Scientist: An arginine stands among the greasy strand residues of this site, on a cupin domain-containing protein from a Candidatus Saccharibacteria bacterium. The binder is a 73-residue minibinder with two helices.

The target sequence is MFEARDGYERSVLLTENDFKSDTKLQLMRLAPGQSIKPHHHNTRTECFRIVSAEGQIKINGDVVAQTENDVVLCEPGDVHEFINTSTKEALTVLVVLTNDPGNQDMIWEQ

The starting binder is RARQINAKKLEHFAEILKRLLFKLGSFSDDDDTSGISPAQKPEIIELLSDFLRNVRKAFRRALEAERRRARKR

Modelled complex:
């Protein structure tokens, strides 16, 4: 179910084939000490919810979420980063996204 | 510059989450979904319900902040 990515795992739960729209539902999971490096999207819009109570989501260098139930809207151009600050527990984030043109919309900042 | 939260986009995501919950509730136990097993379904519905609740809270906060800014002219 979870597939390895660079620095995290992803499970695609629902896609446009399930809903006949440009919407996806996914889970992201970062092992203890892992992070997703700063990146942005040119067209994709994302909404995140932290499922675990430990970790950080940063937008444009600012921590905008740290706890369970925090919601983050990430618009095109927002530079964002995920950091699992726990030494023992996975950071799990639920993601709904729209306007996804595909894999080439991942723009890394370094 | 402080980042402003877009209330209209939060409202749009609330509608998306509402549609996702309706679709999941409409799937029979025999229906396949791309990445949700029947065993996962109750947990995912709960996670999405919580997500919708929190998006609606974030929407109300963003809307109130927009109203405060409009009053200052």

How do they meet?

Colleague: The structures and binding outcomes here are all predictions, with no measurements behind them. The binder's helices lie against the target's strands, with the second reaching that arginine, Arg49, and the loop between them running past the target's Leu13, Leu14 and Asp18. We compare each candidate with the template, the best design so far. Edited residues are always the binder's, and the residues they touch are the target's.

Scientist: Take K9R, F13A and G35A. In the first helix, Lys9 touches Leu73 and pairs with Glu75, while Phe13 covers Thr45, Glu46, Cys47, Leu73, Val96 and Thr98. Gly35, in the loop, hydrogen-bonds to Leu13's backbone. Do these edits strengthen the hold?

Colleague: No, predicted binding weakens and the binder shifts. Ala13 reaches only Leu73, Arg9 pairs with Asp78 instead, and the backbone bond goes. Losing the broad ring is a likely cause, though the edits can't be separated.

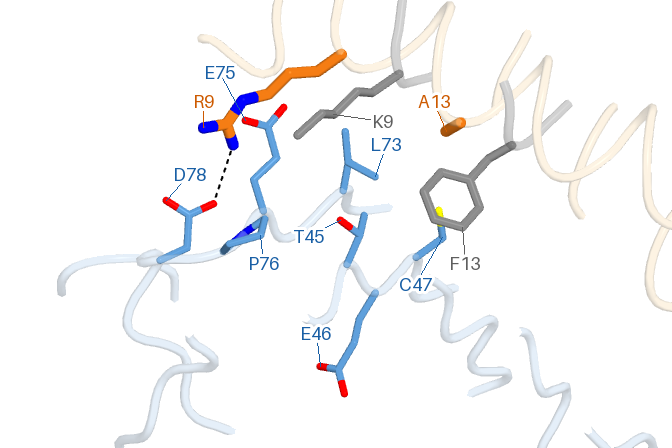
F13A and K9R near target Cys47, Leu73, Glu75 and Asp78, with old side chains gray, new ones orange and target residues blue. Each close-up shows one of several predicted models, with close polar atoms joined by dashes; the discussion ignores those that don't recur across predictions.

Scientist: Consider F13Y, F27H and I36S. Phe13 covers that strand patch; in the loop, Phe27 has no steady partner and Ile36 rests on Leu13 and Leu14. Does this candidate retain less affinity than the template?

Colleague: Yes, less is predicted. Tyr13 keeps most of the patch and hydrogen-bonds to Thr98, but neither His27 nor Ser36 holds on. Small, polar serine may be a poor partner for two leucines.

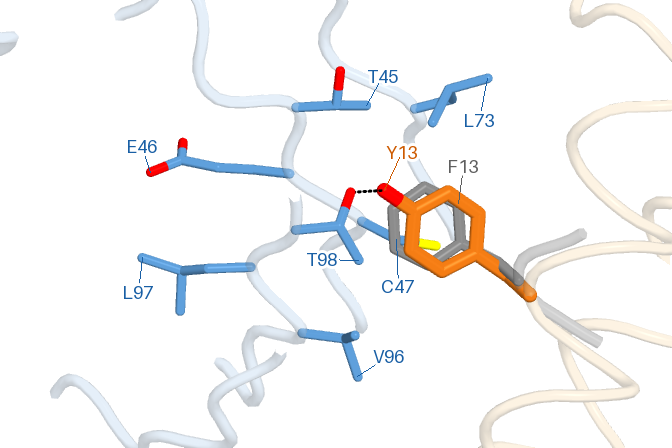
F13Y beside target Cys47, Leu73, Val96 and Thr98.

Scientist: With K23I and I36W, we replace a first-helix lysine lying on Phe19 and the isoleucine on those leucines. Is binding enhanced?

Colleague: No, it is predicted to diminish. Ile23 only grazes the target, Trp36 reaches Leu13 alone, and the binder's Gly35 loses its backbone bond. Tryptophan may be too bulky for the loop to settle.

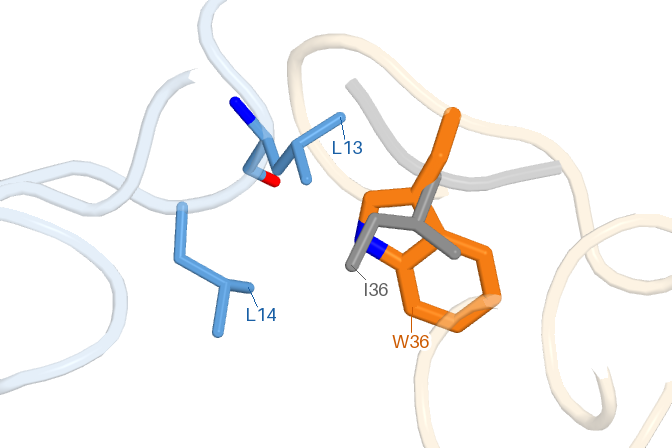
I36W beside target Leu13 and Leu14.

Scientist: What about R3H, S34N and Q40N? Arg3, near the N-terminus, touches Ile59, bonds to Leu73's backbone and pairs with Asp78. Ser34 in the loop hydrogen-bonds to Asp18, and Gln40 in the second helix touches Met1. Does this retain, exceed or fall short of the template's binding?

Colleague: It retains it in the prediction, and the template stays. His3 lies on Ile59 and Val64, while both asparagines make little contact. The lost polar bonds seem dispensable, perhaps because water competes for them.

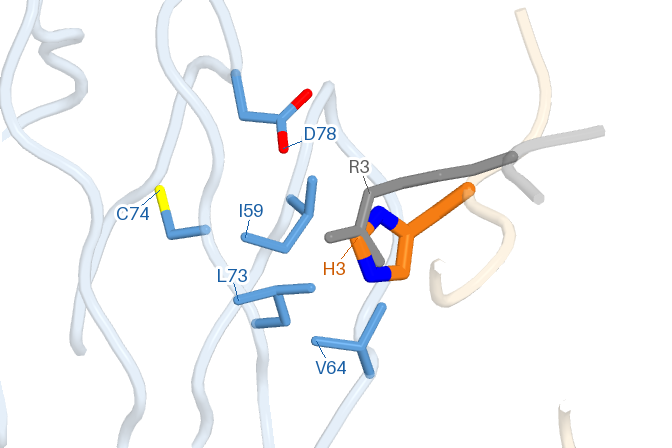
R3H among target Ile59, Val64, Leu73 and Asp78.

Scientist: Now L20M and F59A. Leu20 in the first helix touches Phe19, and Phe59 in the second has no steady partner. What follows for target engagement?

Colleague: Probably no change, by the prediction. Flexible Met20 spreads across Leu14, Phe19, Leu25 and Val96, and Ala59 stays clear. Wider contact isn't enough to displace the template.

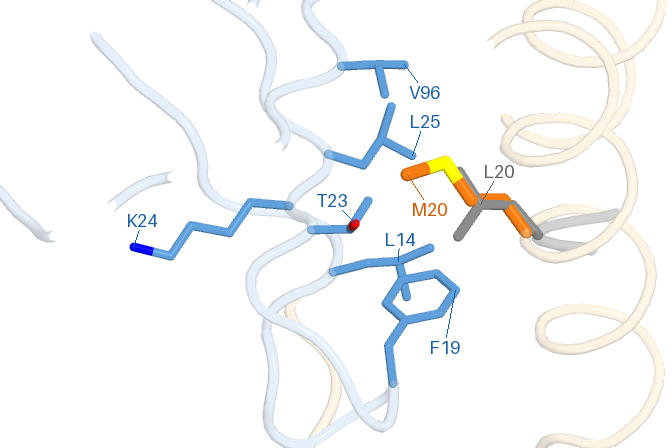
L20M among target Leu14, Phe19, Leu25 and Val96.

Scientist: Try R3H, F13M and F51K. Arg3 pairs with Asp78 and Phe13 covers its patch. Phe51, in the second helix, contacts Cys47, Phe48, Arg49, Val71, Leu94 and Val96. How does predicted affinity change?

Colleague: It falls sharply, and the binder can't be placed reliably. R3H was tolerated earlier, so suspicion falls on removing both rings, and on putting lysine's charge among hydrophobic residues beside the target's Arg49.

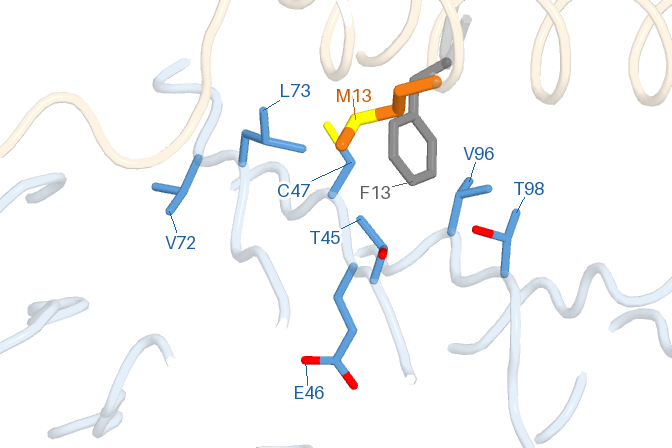
F13M overlaid on the template's pose, near target Cys47, Leu73 and Val96.

Scientist: Then N6V and L24K. Asn6, ahead of the first helix, brushes Leu73 and Glu75; Leu24, within it, has no steady partner. Do they tighten the hold?

Colleague: No, modelled binding is far weaker, with no dependable pose. The old contacts don't explain that. Lysine might disturb the binder's own packing, but that is a guess.

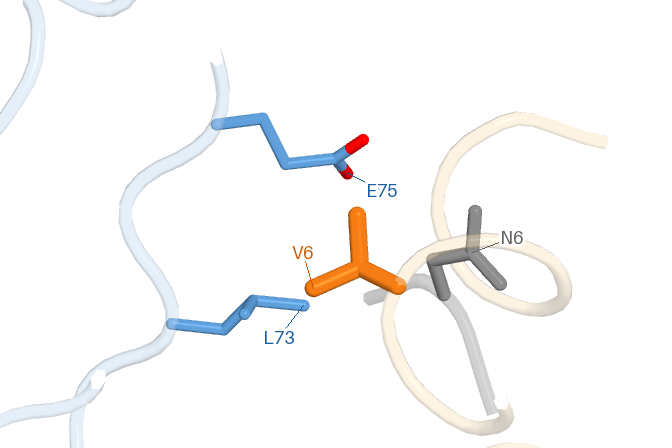
N6V overlaid on the template's pose, beside target Leu73 and Glu75.

Scientist: Consider S34E, Q40H and F51M. Ser34 bonds to Asp18, Gln40 touches Met1, and Phe51 sits by Arg49. Is less affinity retained?

Colleague: Yes, the prediction gives less. Met51 keeps all its partners but Phe48, while Glu34 and His40 hardly engage. Glutamate may be repelled by the target's Asp18, although the other edits could contribute.

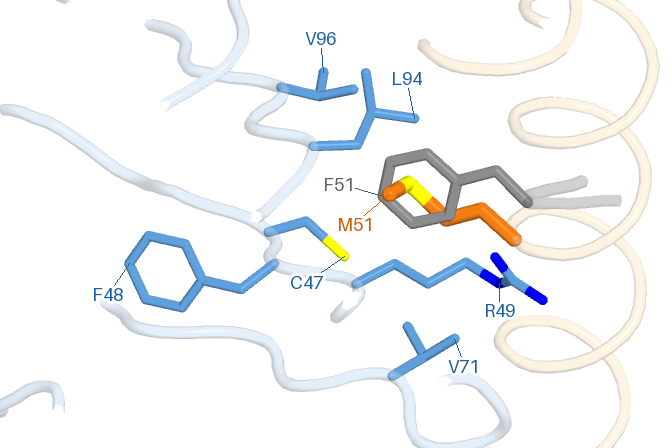
F51M among target Cys47, Phe48, Arg49, Val71 and Leu94.

Scientist: Here are L20M, G35P and S37N. Leu20 touches Phe19; in the loop, Gly35 bonds to Leu13 and Ser37 has no steady partner. Do they enhance binding?

Colleague: No, computed binding is essentially unaltered. Met20 spreads out as before, Pro35 only skims the surface and Asn37 stays free. The backbone bond appears expendable, or else other gains offset it.

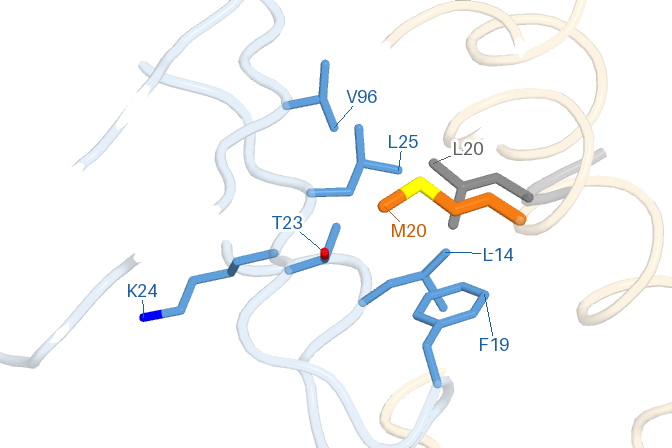
L20M beside target Leu14, Phe19, Leu25 and Val96.

Scientist: F13M and F51D replace the two rings lying on the strands. Does the candidate match, exceed or fall short of the template?

Colleague: It falls far short in the prediction. Met13 keeps only Cys47 and Leu73. Asp51 touches Val71 and forms a salt bridge with Arg49, which apparently can't repay the lost packing and the cost of a charge on a greasy surface.

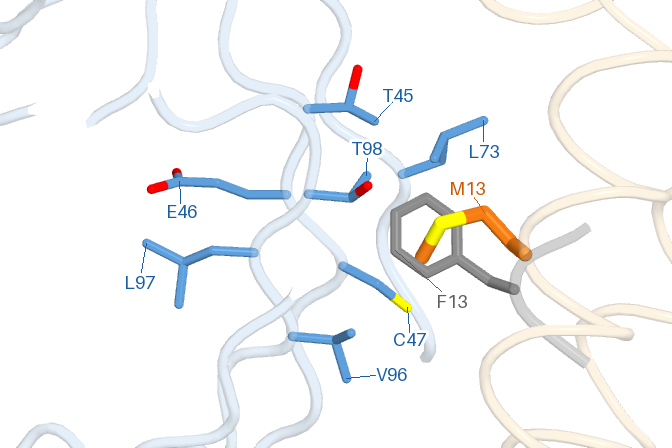
F13M near target Cys47, Leu73, Val96 and Thr98.

Scientist: Take L17I, L20M and F51H. In the first helix, Leu17 grazes Val96 and Leu20 touches Phe19; Phe51 spans the strands around Arg49. What happens to engagement?

Colleague: It is predicted to strengthen, and this becomes the template. Ile17 settles on Val96, Met20 makes its wider contacts, and His51 keeps Arg49, Val71 and Leu94. Since L20M brought no gain in earlier combinations, the other edits probably matter. A polar, largely uncharged ring may suit the boundary between arginine and hydrophobic surface.

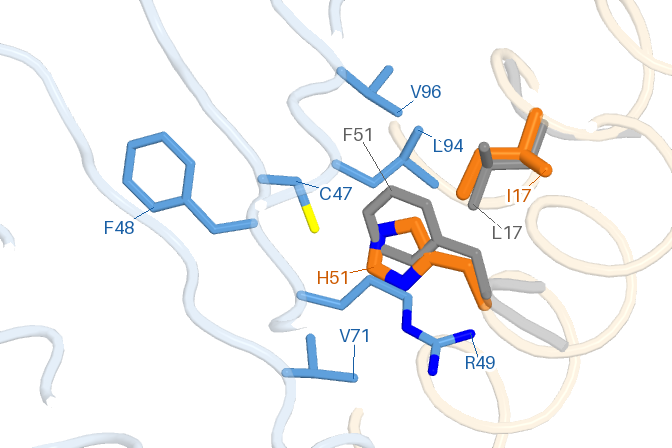
F51H and L17I near target Arg49, Val71, Leu94 and Val96.

Scientist: What of R3K, I16R and R19V? Arg3 holds Ile59, Leu73 and Asp78. In the first helix, Ile16 rests on Thr98 and Arg19 brushes the target's Phe19. Where does predicted affinity go?

Colleague: It holds steady, so the template stays. Lys3 pairs with Glu75 and Asp78, Arg16 pairs with Asp22 and bonds to Thr23, and Val19 remains marginal. These salt bridges may be too exposed to add much.

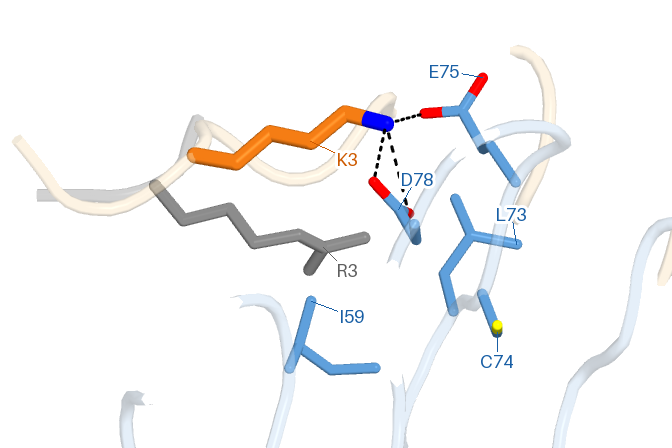
R3K near target Ile59, Leu73, Glu75 and Asp78.

Scientist: With I5M and Q40Y, we replace an N-terminal loop residue grazing Leu73 and a glutamine now grazing Leu13. Is the hold stronger?

Colleague: No, predicted binding stays roughly where it was. Met5 lies on Val72 and Leu73, and Tyr40 finds no steady partner. Both positions seem peripheral.

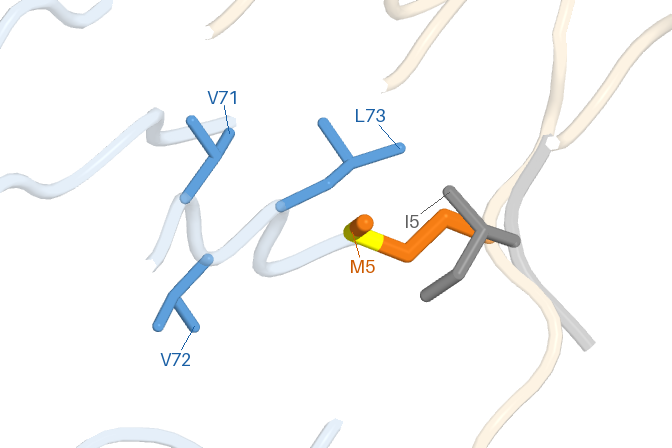
I5M beside target Val71, Val72 and Leu73.

Scientist: Consider K9M, L24V and G25R, all in the first helix. Lys9 lies against Leu73 and Glu75, Leu24 now brushes Leu14, and Gly25 has no steady partner. Does the candidate retain less affinity?

Colleague: No, it is predicted to hold more, and it becomes the template. Met9 covers Thr45 and Leu73, Val24 meets Leu14, and the binder's Asn6 now bonds to Glu75. Better hydrophobic packing may explain it, though Arg25, still making no contact, could also steady the helix better than glycine.

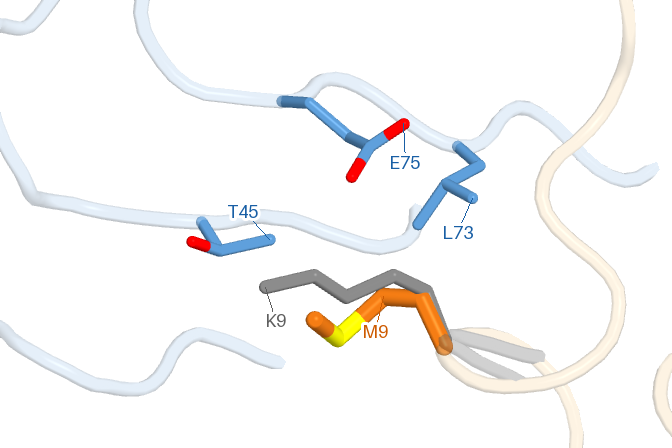
K9M beside target Thr45, Leu73 and Glu75.

Scientist: Try F13R and D50E. Phe13 still covers its patch, and Asp50 in the second helix just reaches Arg49. Is binding enhanced?

Colleague: No, it is greatly diminished in the prediction, and no trustworthy pose emerges. Arginine's charge probably suits that largely nonpolar patch poorly, but D50E isn't cleared.

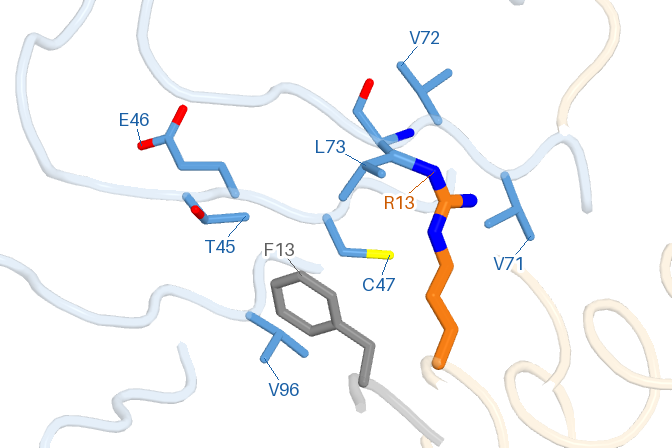
F13R near target Cys47, Leu73 and Val96.

Scientist: F13P and D50N replace the same ring and the same aspartate near Arg49. Does this retain, exceed or fall short of the template's binding?

Colleague: Modelled binding falls far short. Pro13 merely skims Cys47 and Leu73, and Asn50 stays marginal. Proline gives up the ring's coverage and probably distorts the helix too.

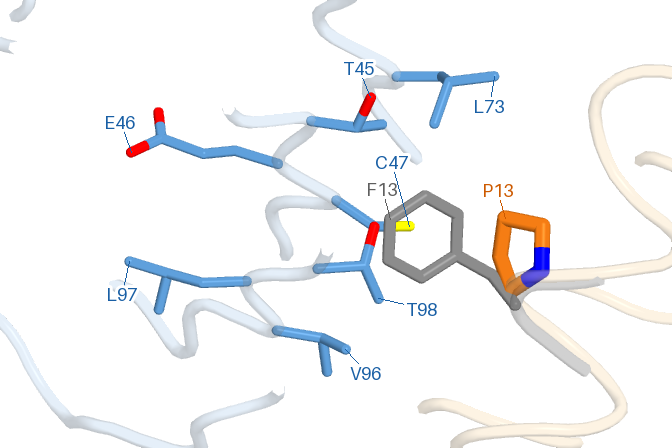
F13P near target Cys47, Leu73, Val96 and Thr98.

Scientist: Take R1S and S34H. The terminal Arg1 has no steady partner, and Ser34 now only brushes Leu13, Leu14 and Asp18. What is the consequence for engagement?

Colleague: Probably stronger engagement, by the prediction, so this becomes the template. His34 hydrogen-bonds to Asp18, while Ser1 stays free. That bond may secure the loop, though neither edit appears alone.

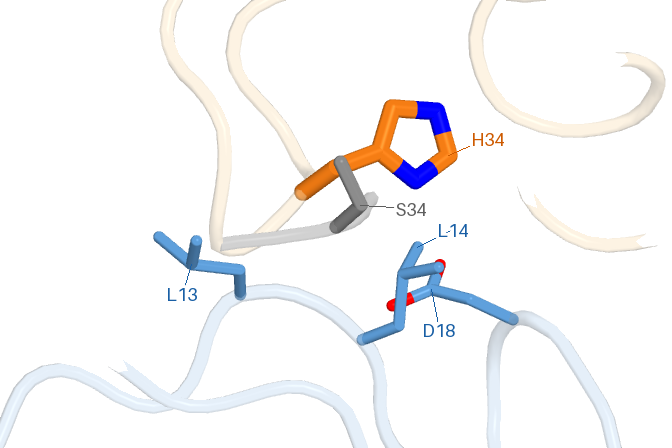
S34H beside target Leu13, Leu14 and Asp18.

Scientist: Consider K23P, H34R and D50E. Lys23 now lies against Asp18, His34 bonds to it, and Asp50 forms a salt bridge with Arg49. How does predicted affinity respond?

Colleague: It falls steeply, leaving no reliable pose. Proline may break the first helix, and the longer Arg34 and Glu50 may not fit the existing polar pairings.

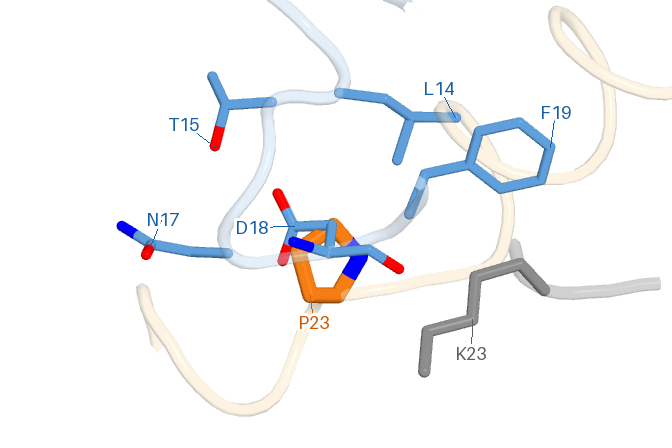
K23P overlaid on the template's pose, near target Leu14, Asp18 and Phe19.

Scientist: What about I44N and V55A, in the second helix? Ile44 rests on Leu13 and Val55 on Val71. Do they strengthen the hold?

Colleague: No, predicted binding is much weaker and the binder shifts. Asn44 loses contact, and Ala55 only grazes Arg49 and Leu94. The two branched hydrophobic side chains probably keep this helix in register.

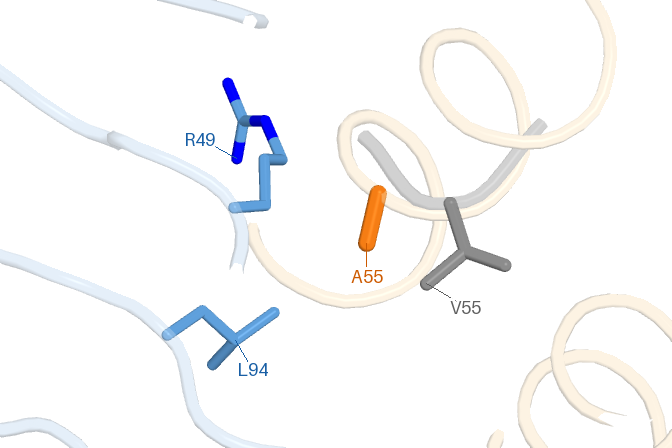
V55A near target Arg49 and Leu94, with the old binder overlaid on the new pose.

Scientist: Which design comes out best overall?

Colleague: The one carrying L17I, L20M, F51H, K9M, L24V, G25R, R1S and S34H. It is predicted to bind far better than the start, with a confidently modelled interface.

Its sequence is SARQINAKMLEHFAEIIKRMLFKVRSFSDDDDTHGISPAQKPEIIELLSDHLRNVRKAFRRALEAERRRARKR

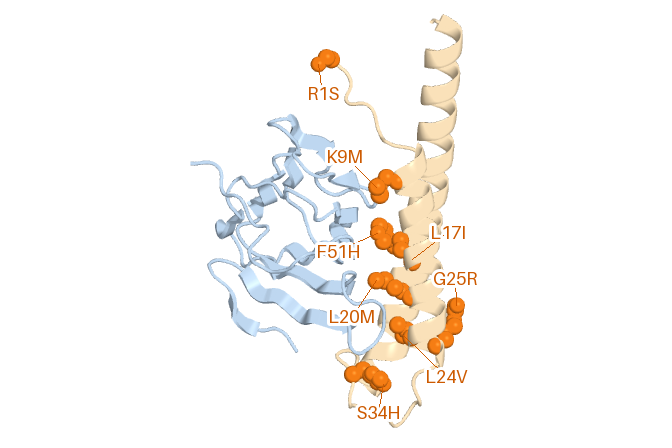
The final complex, with the target pale blue, the binder pale orange and side chains that differ from the start as orange spheres.

Scientist: So what does this target want from a binder?

Colleague: The predictions favor broad hydrophobic coverage, though edits came in groups and individual credit is uncertain. The binder's Phe13 covers the target's Cys47, Leu73 and Val96, and every candidate replacing it fares worse. Around it, the favored design uses nonpolar Met9, Ile17, Met20 and Val24, and keeps the branched Ile36, Ile44 and Val55 against the target's Leu13, Leu14 and Val71.

Polar groups are favored in particular places: the binder's His51 and Asp50 by the target's Arg49, His34 by Asp18, and Asn6 by Glu75. Extra peripheral salt bridges bring no predicted gain. The predictions argue against charges at binder positions 13, 24 and 51, proline in the first helix, and small or polar replacements for the hydrophobic anchors.